How can an antibody grip a surface that mixes opposite charges with bulky aromatic rings? This site on a ParB/Sulfiredoxin domain-containing protein offers an acidic loop alongside helices bearing lysine, arginine and tryptophan. A binder must cover the nonpolar parts while giving partners to the polar groups it takes out of water. Every structure and outcome here is a prediction model's judgment of the interface, and none is a laboratory measurement.

Target: MGKTYSVDALLDLTRNTPVVDFDLKRVTWMIDDDYDVKRMRAADISVPIIVTQLPTGEWVTLDGYHRVIKAAWQEKRKTIPAKIVTPQMLKTL

Starting antibody Fv: VH: QVQLVQSGAELKKPGSSVKVSCKASGYTSTNYEINWVKQAPGQGLEWIGRIIAGPDITHYNQDFKDKATLTVDKSTNTAYMELSSLRSEDTAVYYCARLRRSILPDWGQGTLVTVSS VL: DIQMTQSPSTLSASVGDRVTITCKASENAYGFFSWYQQKPGKAPKLLIYGISRLHTGVPSRFSGSGSGTDFTLTISSLQPDDFATYYCGQNDLWPFTFGQGTKVEVK

Predicted complex (target, then binder):
Amino acid sequence: MGKTYSVDALLDLTRNTPVVDFDLKRVTWMIDDDYDVKRMRAADISVPIIVTQLPTGEWVTLDGYHRVIKAAWQEKRKTIPAKIVTPQMLKTL
Amino acid sequence: QVQLVQSGAELKKPGSSVKVSCKASGYTSTNYEINWVKQAPGQGLEWIGRIIAGPDITHYNQDFKDKATLTVDKSTNTAYMELSSLRSEDTAVYYCARLRRSILPDWGQGTLVTVSS
Amino acid sequence: DIQMTQSPSTLSASVGDRVTITCKASENAYGFFSWYQQKPGKAPKLLIYGISRLHTGVPSRFSGSGSGTDFTLTISSLQPDDFATYYCGQNDLWPFTFGQGTKVEVK
């Protein structure tokens, strides 16, 4: 998935997508040193992240990178609310 | 170009403390993470904990929570590990290592801490 | 905590041999499984990350495989430079854990 998606388009696409408790360890592999500390501390981890699974089996965070960092590292949670989108849904964008 | 350079060997008496340094260079980000690993003589590797410099977050192995204290000086890009109440079983080489995307690719040269009467 | 059980503890081999080291995790590590090489008096070096991905500069005779909880490091044709101790490790969620090591020594 090399395409960048707007947050507004993702929110629209997922308006009716169910919220699930998602295992954070599936997406912590993406955490690097490129985040903003103030944005991370201000993030609302009750807001569902948006994730998709690549054909290679890896999970990626399409929206909510700073929420993932806060939830996993600062709040030491195991799960986070998430909306799962399929690659087929993403093709409509 | 990424380098982690640790302070020199320490000879300590039981009951004292030691502070090992790990200076990071060649990094462009202030959000770097430094992990600490213990290797006792003839033994394997044991993760002590990590400090994440930007948000000042620490994570400890439960086995070390009362032994090790991790800090960082952002102005010098130097991480520190202090070991308290030293005992003979604390004799080991201590490594710092930088995590990148959940791997430990950059390791310091190690610091031998010897605790003897 | 994820426990890492490595086998064998010691392996005697000759140059040219195919060497296989196994590591078992007590639970799924989600692909954050790595192999390290360590020579006496030196820091560990990363060999393989993400189960099967070679770190930069690692010779192609090294390979990693596995899934779920069972992982293997293979050296297809052992070279003199490969006599060392090898560690598996997981670094997904803390605490990060390592196997106890496998020493590969001259037969």

H: and L: mark the binder's heavy and light chains, and unprefixed residues belong to the target. Numbering is sequential along each chain. Each variant is built on the running best, initially the starting design, and compared with it.

## Variant 1

Q: In CDR-H1, H:Asn31 lies against Asp33 and Tyr35 and hydrogen-bonds to their backbone. What does H:Asn31→Arg do?

A: Predicted affinity decreases sharply, and the complex cannot be modelled with confidence. A positive charge might seem to suit an acidic loop, but arginine is probably too long to reproduce asparagine's close backbone bonds.

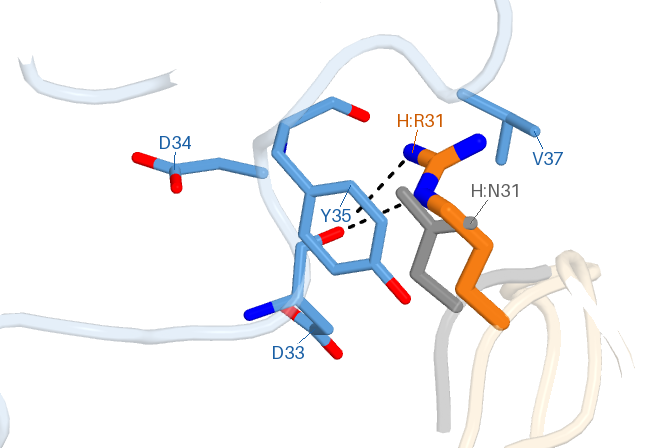
H:Asn31→Arg near Asp33, Asp34 and Tyr35, with the old side chain gray, the new one orange and target residues blue. Only one of the repeated predictions is pictured each time, with dashes for its possible hydrogen bonds; only those that persist from model to model count as bonds in the text.

## Variant 2

Q: L:Tyr30 in CDR-L1 rests against Lys25 and Arg26. How does L:Tyr30→Trp fare?

A: Predicted affinity is essentially unchanged, so tyrosine stays. Tryptophan keeps the Arg26 contact but loses Lys25. Either ring plausibly makes a suitable face for a long, basic side chain.

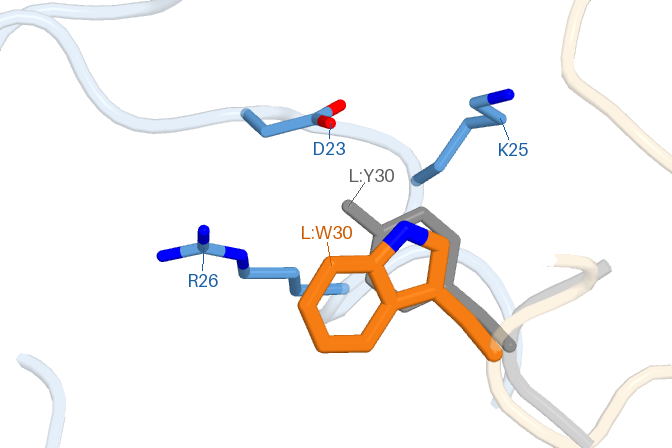
L:Tyr30→Trp beside Asp23, Lys25 and Arg26.

## Variant 3

Q: H:Ser29 touches Asp33 and bonds to its backbone, while L:Trp94 in CDR-L3 contacts Ala72, Trp73 and Lys76. What follows from H:Ser29→Asn with L:Trp94→Asp?

A: There is a large decrease in predicted affinity, and no reliable pose emerges. Aspartate cannot replace tryptophan's broad surface, and asparagine may crowd serine's spot. Either could be responsible.

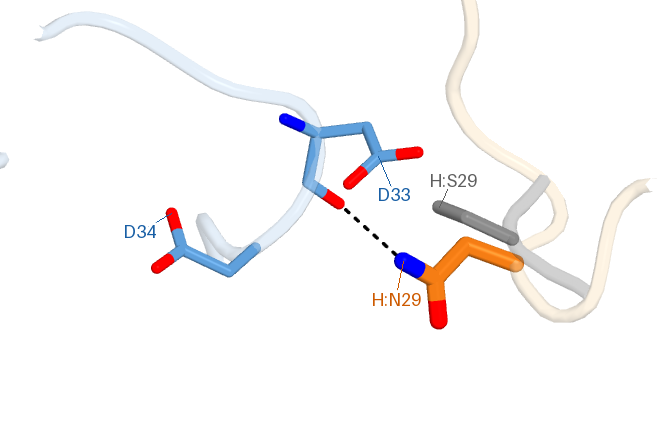
H:Ser29→Asn near Asp33 and Asp34.

## Variant 4

Q: H:Leu99 in CDR-H3 has no lasting contact with the target. What about H:Leu99→Glu?

A: Predicted affinity holds level, and the change is not kept. Glutamate makes no lasting contact either. Elsewhere, H:Glu33 gains a hydrogen bond to Tyr35 and touches Trp73, and H:Arg101 forms a backbone bond with Ile31, without evident benefit.

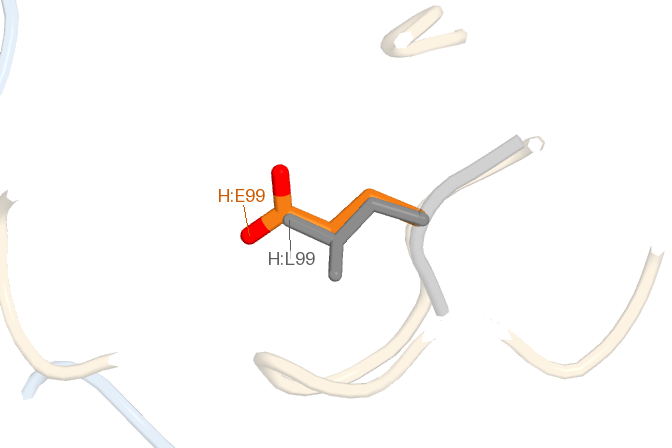
H:Leu99→Glu, with no target residue close enough to draw.

## Variant 5

Q: H:Asn31→Leu puts a nonpolar group of similar size where the amide bonds to the Asp33 and Tyr35 backbone. What happens?

A: Predicted affinity decreases steeply. Leucine does not engage the target, and H:Ser29 also loses Asp33, although H:Tyr32 now touches it. Size alone seems insufficient: the amide's hydrogen bonds probably hold this stretch in place.

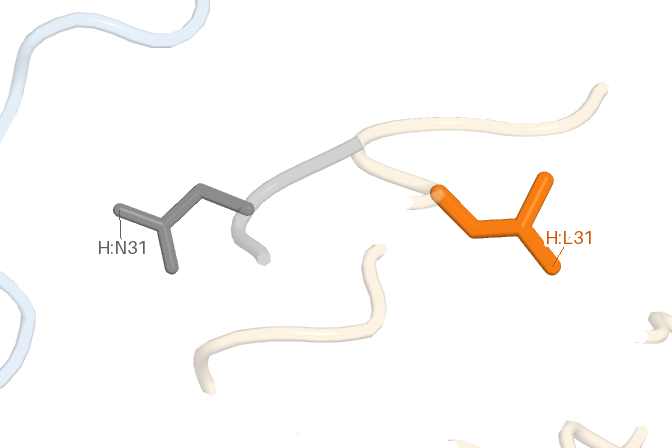
H:Asn31→Leu, with the old binder laid onto the new pose and no target residue in range.

## Variant 6

Q: In CDR-L1, L:Gly31 makes no consistent contact and L:Phe32 leans on Trp29. What comes of L:Gly31→Asn with L:Phe32→Asn?

A: Predicted affinity increases, and this becomes the running best. Both asparagines touch Trp29, and L:Asn32 hydrogen-bonds to the Lys25 backbone, while L:Leu93 loses its Lys25 contact. The pair may succeed by covering the ring while adding a bond that phenylalanine's side chain cannot make.

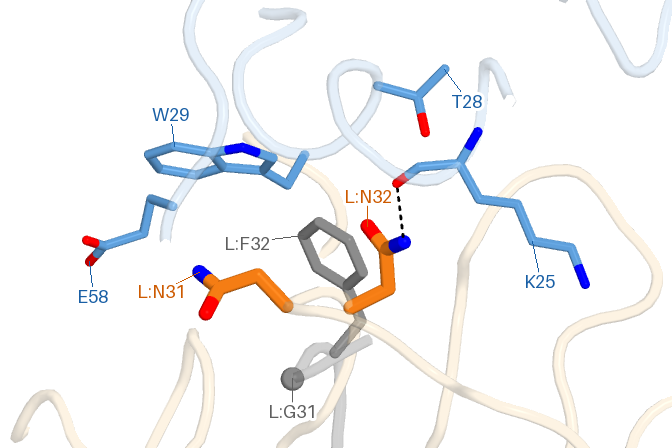
L:Gly31→Asn and L:Phe32→Asn with Lys25, Thr28, Trp29 and Glu58.

## Variant 7

Q: H:Ser102 in CDR-H3 bonds to the Thr28 backbone and touches Trp29. How does H:Ser102→Pro compare?

A: Predicted affinity hardly moves, so serine remains. Proline loses these contacts, H:Arg100 and H:Arg101 lose their salt bridges to Asp32, and H:Pro55 leaves Met40. However, H:Arg98 pairs with Asp33, and H:Arg100 reaches Trp73 and the Ile31 backbone. The loop apparently trades one arrangement for a comparable one.

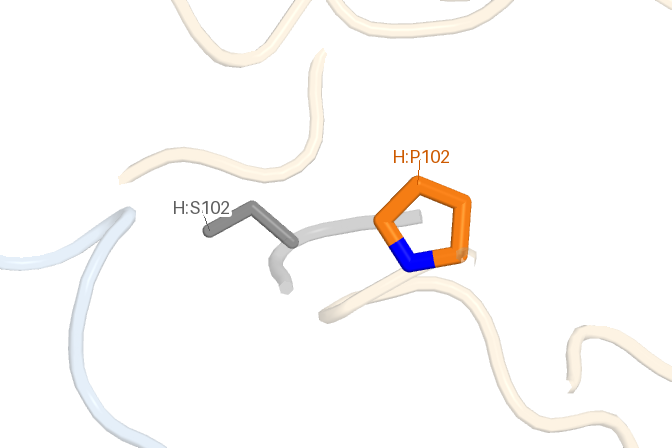
H:Ser102→Pro, with the old binder laid onto the new pose and no target residue in range.

## Variant 8

Q: H:Asp56 in CDR-H2 only grazes Arg41. What is the effect of H:Asp56→Ala?

A: Predicted affinity decreases. Alanine makes no lasting contact, and a new salt bridge between H:Arg98 and Asp33 does not make up the difference. Aspartate may attract Arg41 at a distance or support its own loop's shape.

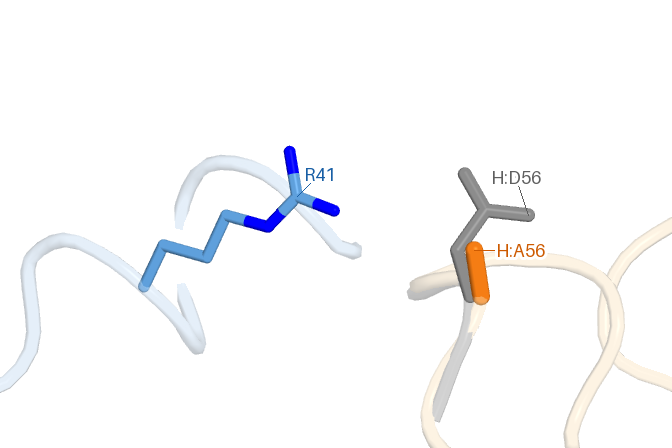
H:Asp56→Ala near Arg41.

## Variant 9

Q: Neither H:Leu99 nor L:Asn91, in CDR-L3, is in regular contact with the target. What does H:Leu99→Glu do together with L:Asn91→Leu?

A: Predicted affinity increases, and both changes enter the running best. Neither new residue engages the target, though H:Glu33 again bonds to Tyr35. That bond also appeared without benefit in variant 4, so the contacts do not explain the gain. Leucine was never tried alone and the background has changed, so credit stays with the pair.

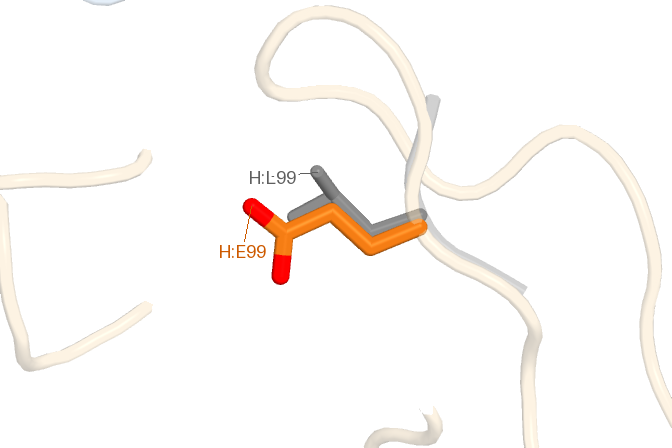
H:Leu99→Glu, with no target residue near enough to show.

## Variant 10

Q: H:Ile57 in CDR-H2 sits against Trp73 and Gln74. L:Tyr30 now bonds to Asp23 as well as touching Lys25 and Arg26. What results from H:Ile57→Tyr with L:Tyr30→His?

A: A large decrease in predicted affinity results. The new tyrosine adds a Met40 contact and a hydrogen bond to Gln74, while histidine keeps Asp23 and Lys25 but loses Arg26. H:Glu33 loses its Tyr35 bond, and H:Arg101 no longer presses against Asp32. Added bulk may shift the heavy chain, or the smaller ring may cover too little.

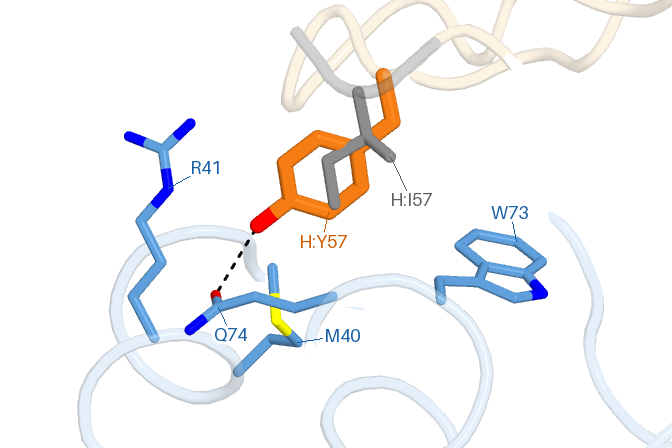
H:Ile57→Tyr among Met40, Arg41, Trp73 and Gln74.

## Variant 11

Q: H:Arg50 in CDR-H2 brushes Trp73. How does H:Arg50→Trp turn out?

A: Predicted affinity decreases greatly, and the binder's placement becomes uncertain. A rigid indole may not fit where flexible arginine does, and the lost charge could also matter.

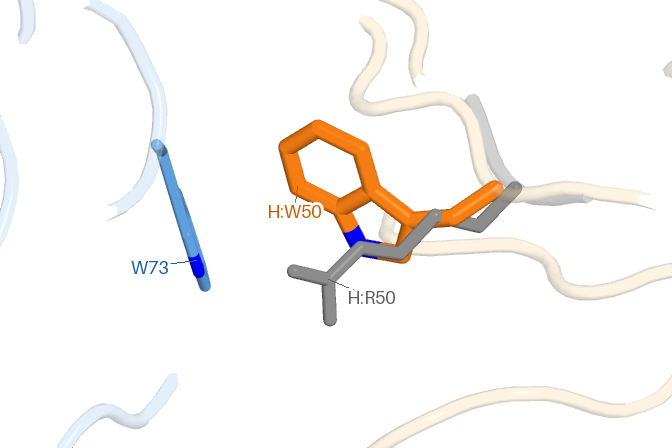
H:Arg50→Trp near Trp73, with the variant laid onto the earlier pose.

## Variant 12

Q: H:Ile57 contacts Trp73 and Gln74, and L:Asn32 bonds to the Lys25 backbone. What about H:Ile57→Met with L:Asn32→Ser?

A: Predicted affinity stays about the same, and neither change is adopted. Methionine keeps isoleucine's partners and adds Met40, while the shorter serine loses contact. A gain may offset a loss, or both may be minor.

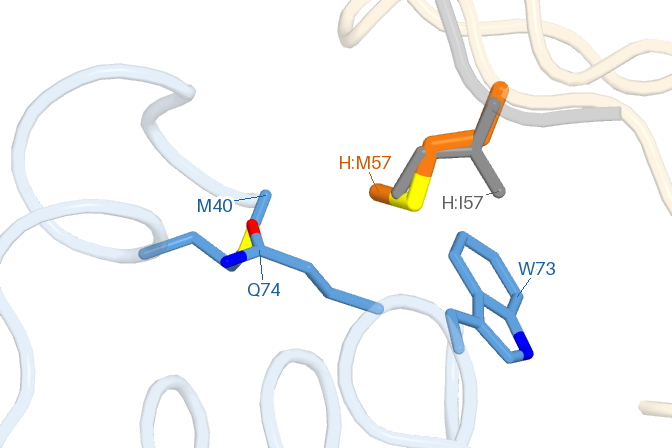
H:Ile57→Met with Met40, Trp73 and Gln74.

## Variant 13

Q: L:Tyr30 engages Asp23, Lys25 and Arg26, and L:Arg53 in CDR-L2 forms a salt bridge with Glu58. What do L:Tyr30→Leu and L:Arg53→Lys do together?

A: Predicted affinity decreases substantially, with no trustworthy pose to inspect. Leucine lacks tyrosine's ring and hydroxyl, while lysine keeps arginine's charge but alters its reach and geometry. Either might account for the loss.

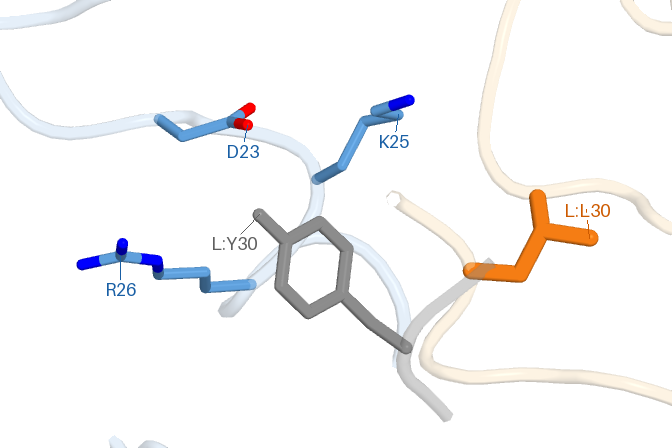
L:Tyr30→Leu near Asp23, Lys25 and Arg26, with the variant laid onto the earlier pose.

## Variant 14

Q: H:Asn31 bonds to the Asp33 and Tyr35 backbone, and H:Gly54 in CDR-H2 lightly touches Val37 and Arg41. What follows H:Asn31→Asp with H:Gly54→Ser?

A: Predicted affinity decreases sharply, and the binder docks differently. Aspartate makes no lasting contact, and serine just skims Arg41. Aspartate has asparagine's shape but lacks its hydrogen-bond donor and brings negative charge to an acidic loop. That is a plausible cause, though serine may contribute.

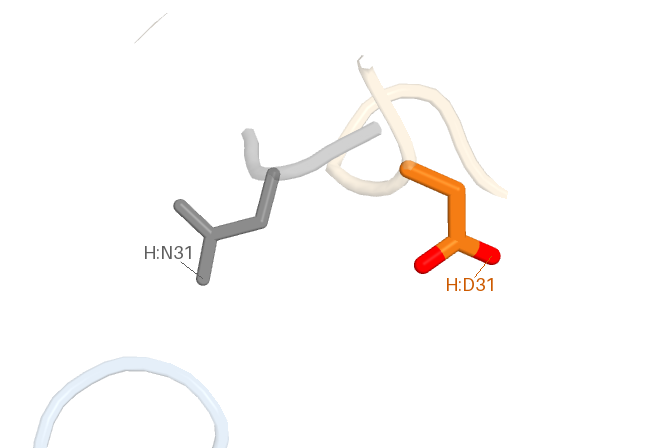
H:Asn31→Asp, with the old binder laid onto the new pose and no target residue in range.

## Variant 15

Q: H:Pro55 in CDR-H2 nestles against Val37 and Met40, and its backbone bonds to Arg41. L:Tyr30 meets Asp23, Lys25 and Arg26. How do H:Pro55→Met and L:Tyr30→Arg fare?

A: Together they decrease predicted affinity. Methionine retains proline's contacts and adds Tyr35 and Trp73, but arginine disengages, and L:Asn28 loses its backbone bond to Lys25. Repulsion from Lys25 and Arg26 is a possible cause, as is the loss of proline's rigidity.

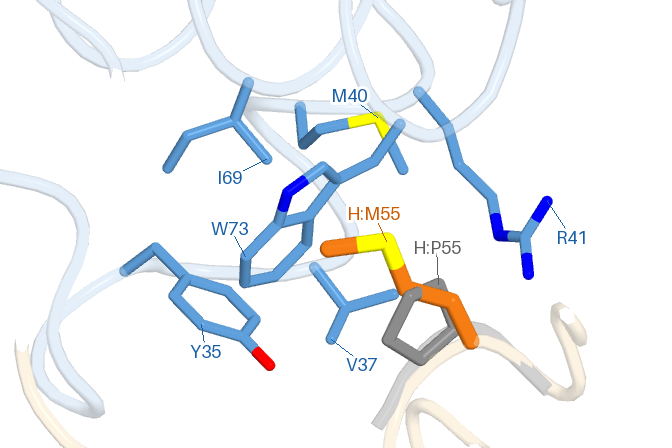
H:Pro55→Met near Tyr35, Val37, Met40, Arg41 and Trp73.

## Variant 16

Q: H:Asn31→Met places a flexible, uncharged chain at the position that bonds to the Asp33 and Tyr35 backbone. What is the result?

A: Predicted affinity shows a large decrease, and no dependable pose is found. Like arginine, leucine and aspartate, methionine lacks a short, neutral amide, which appears to be what this position needs.

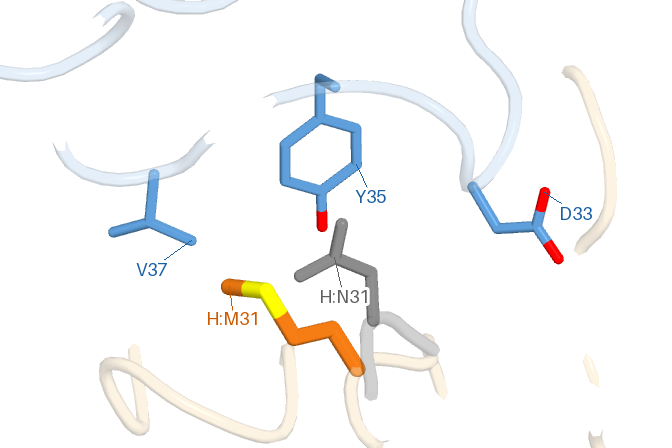
H:Asn31→Met near Asp33, Tyr35 and Val37, with the variant laid onto the earlier pose.

## Variant 17

Q: L:Pro95 in CDR-L3 makes no persistent target contact. What does L:Pro95→Leu do?

A: Predicted affinity increases, making this the running best. Leucine itself stays off the target, but L:Gln90 gains a hydrogen bond to Lys25, L:Tyr30 settles against Asp23 and H:Arg50 against Trp73. L:Glu27 loses its salt bridge to Lys25. Releasing proline's backbone constraint may let the surrounding loops fit better.

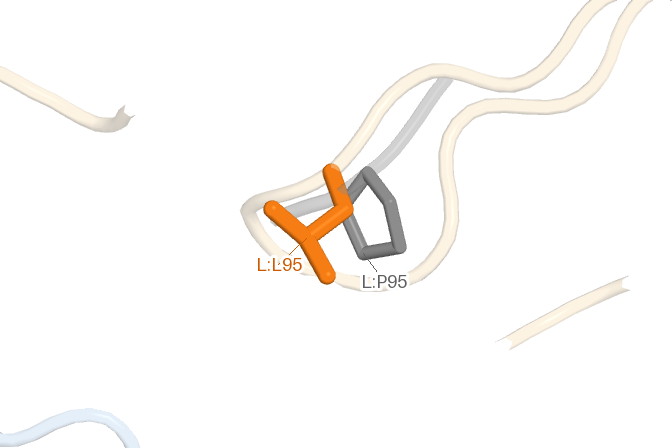
L:Pro95→Leu, with no target residue close enough to draw.

## Variant 18

Q: In CDR-H3, H:Arg98 is in marginal contact with Asp33, and H:Arg100 forms a salt bridge with Asp32. What comes of H:Arg98→Lys with H:Arg100→Ile?

A: Predicted affinity is little changed, and both arginines stay. Lysine remains at the edge of Asp33, while isoleucine touches Asp32 without pairing with its charge. That salt bridge seems dispensable, perhaps because H:Arg101 can also serve Asp32.

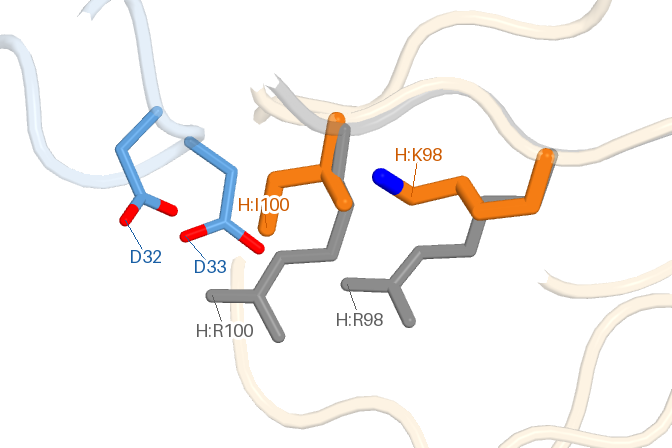
H:Arg98→Lys and H:Arg100→Ile near Asp32 and Asp33.

## The resulting design

The overall best is variant 17, which carries L:Gly31→Asn, L:Phe32→Asn, H:Leu99→Glu, L:Asn91→Leu and L:Pro95→Leu. Its interface is modelled with confidence, and its predicted affinity is far above the starting design's.

Final sequence: VH: QVQLVQSGAELKKPGSSVKVSCKASGYTSTNYEINWVKQAPGQGLEWIGRIIAGPDITHYNQDFKDKATLTVDKSTNTAYMELSSLRSEDTAVYYCARERRSILPDWGQGTLVTVSS VL: DIQMTQSPSTLSASVGDRVTITCKASENAYNNFSWYQQKPGKAPKLLIYGISRLHTGVPSRFSGSGSGTDFTLTISSLQPDDFATYYCGQLDLWLFTFGQGTKVEVK

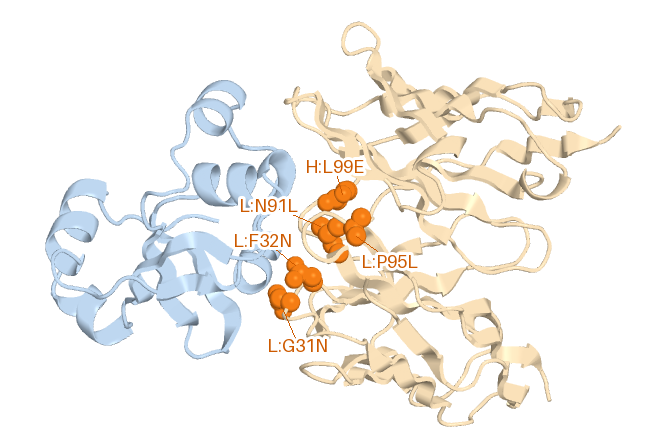
The final complex, with the target pale blue, the binder pale orange and side chains that differ from the start as orange spheres.

## What this target wants

At the acidic loop, the predictions favor small, neutral hydrogen-bonding groups aimed at the backbone, above all H:Asn31, supported by H:Ser29. H:Arg100 and H:Arg101 supply positive charge to Asp32, although the exact pairing can vary.

Around Trp73, the favored design uses H:Ile52, H:Ile57, H:His59 and H:Arg50 as a cover. Nearby, compact H:Pro55 meets Val37 and Met40, acidic H:Asp56 lies near Arg41, and the broad ring of L:Trp94 meets Lys76 and Arg77.

Near Lys25 and Arg26, the predictions favor a large aromatic ring at L:Tyr30, with the L:Asn31 and L:Asn32 pair facing Trp29. L:Gln90 and L:Asp92 give Lys25 polar partners, and L:Arg53 pairs with Glu58. Positions without direct contact deserve attention too, as L:Leu95 and the pairing of H:Glu99 with L:Leu91 show.

The predictions argue against replacing H:Asn31, putting tryptophan at H:Arg50 or trimming H:Asp56 to alanine. Smaller or nonaromatic replacements for L:Tyr30 are also suspect, though they were tried only alongside other changes. Extra contacts at one position are no guarantee of higher predicted affinity when others are lost elsewhere.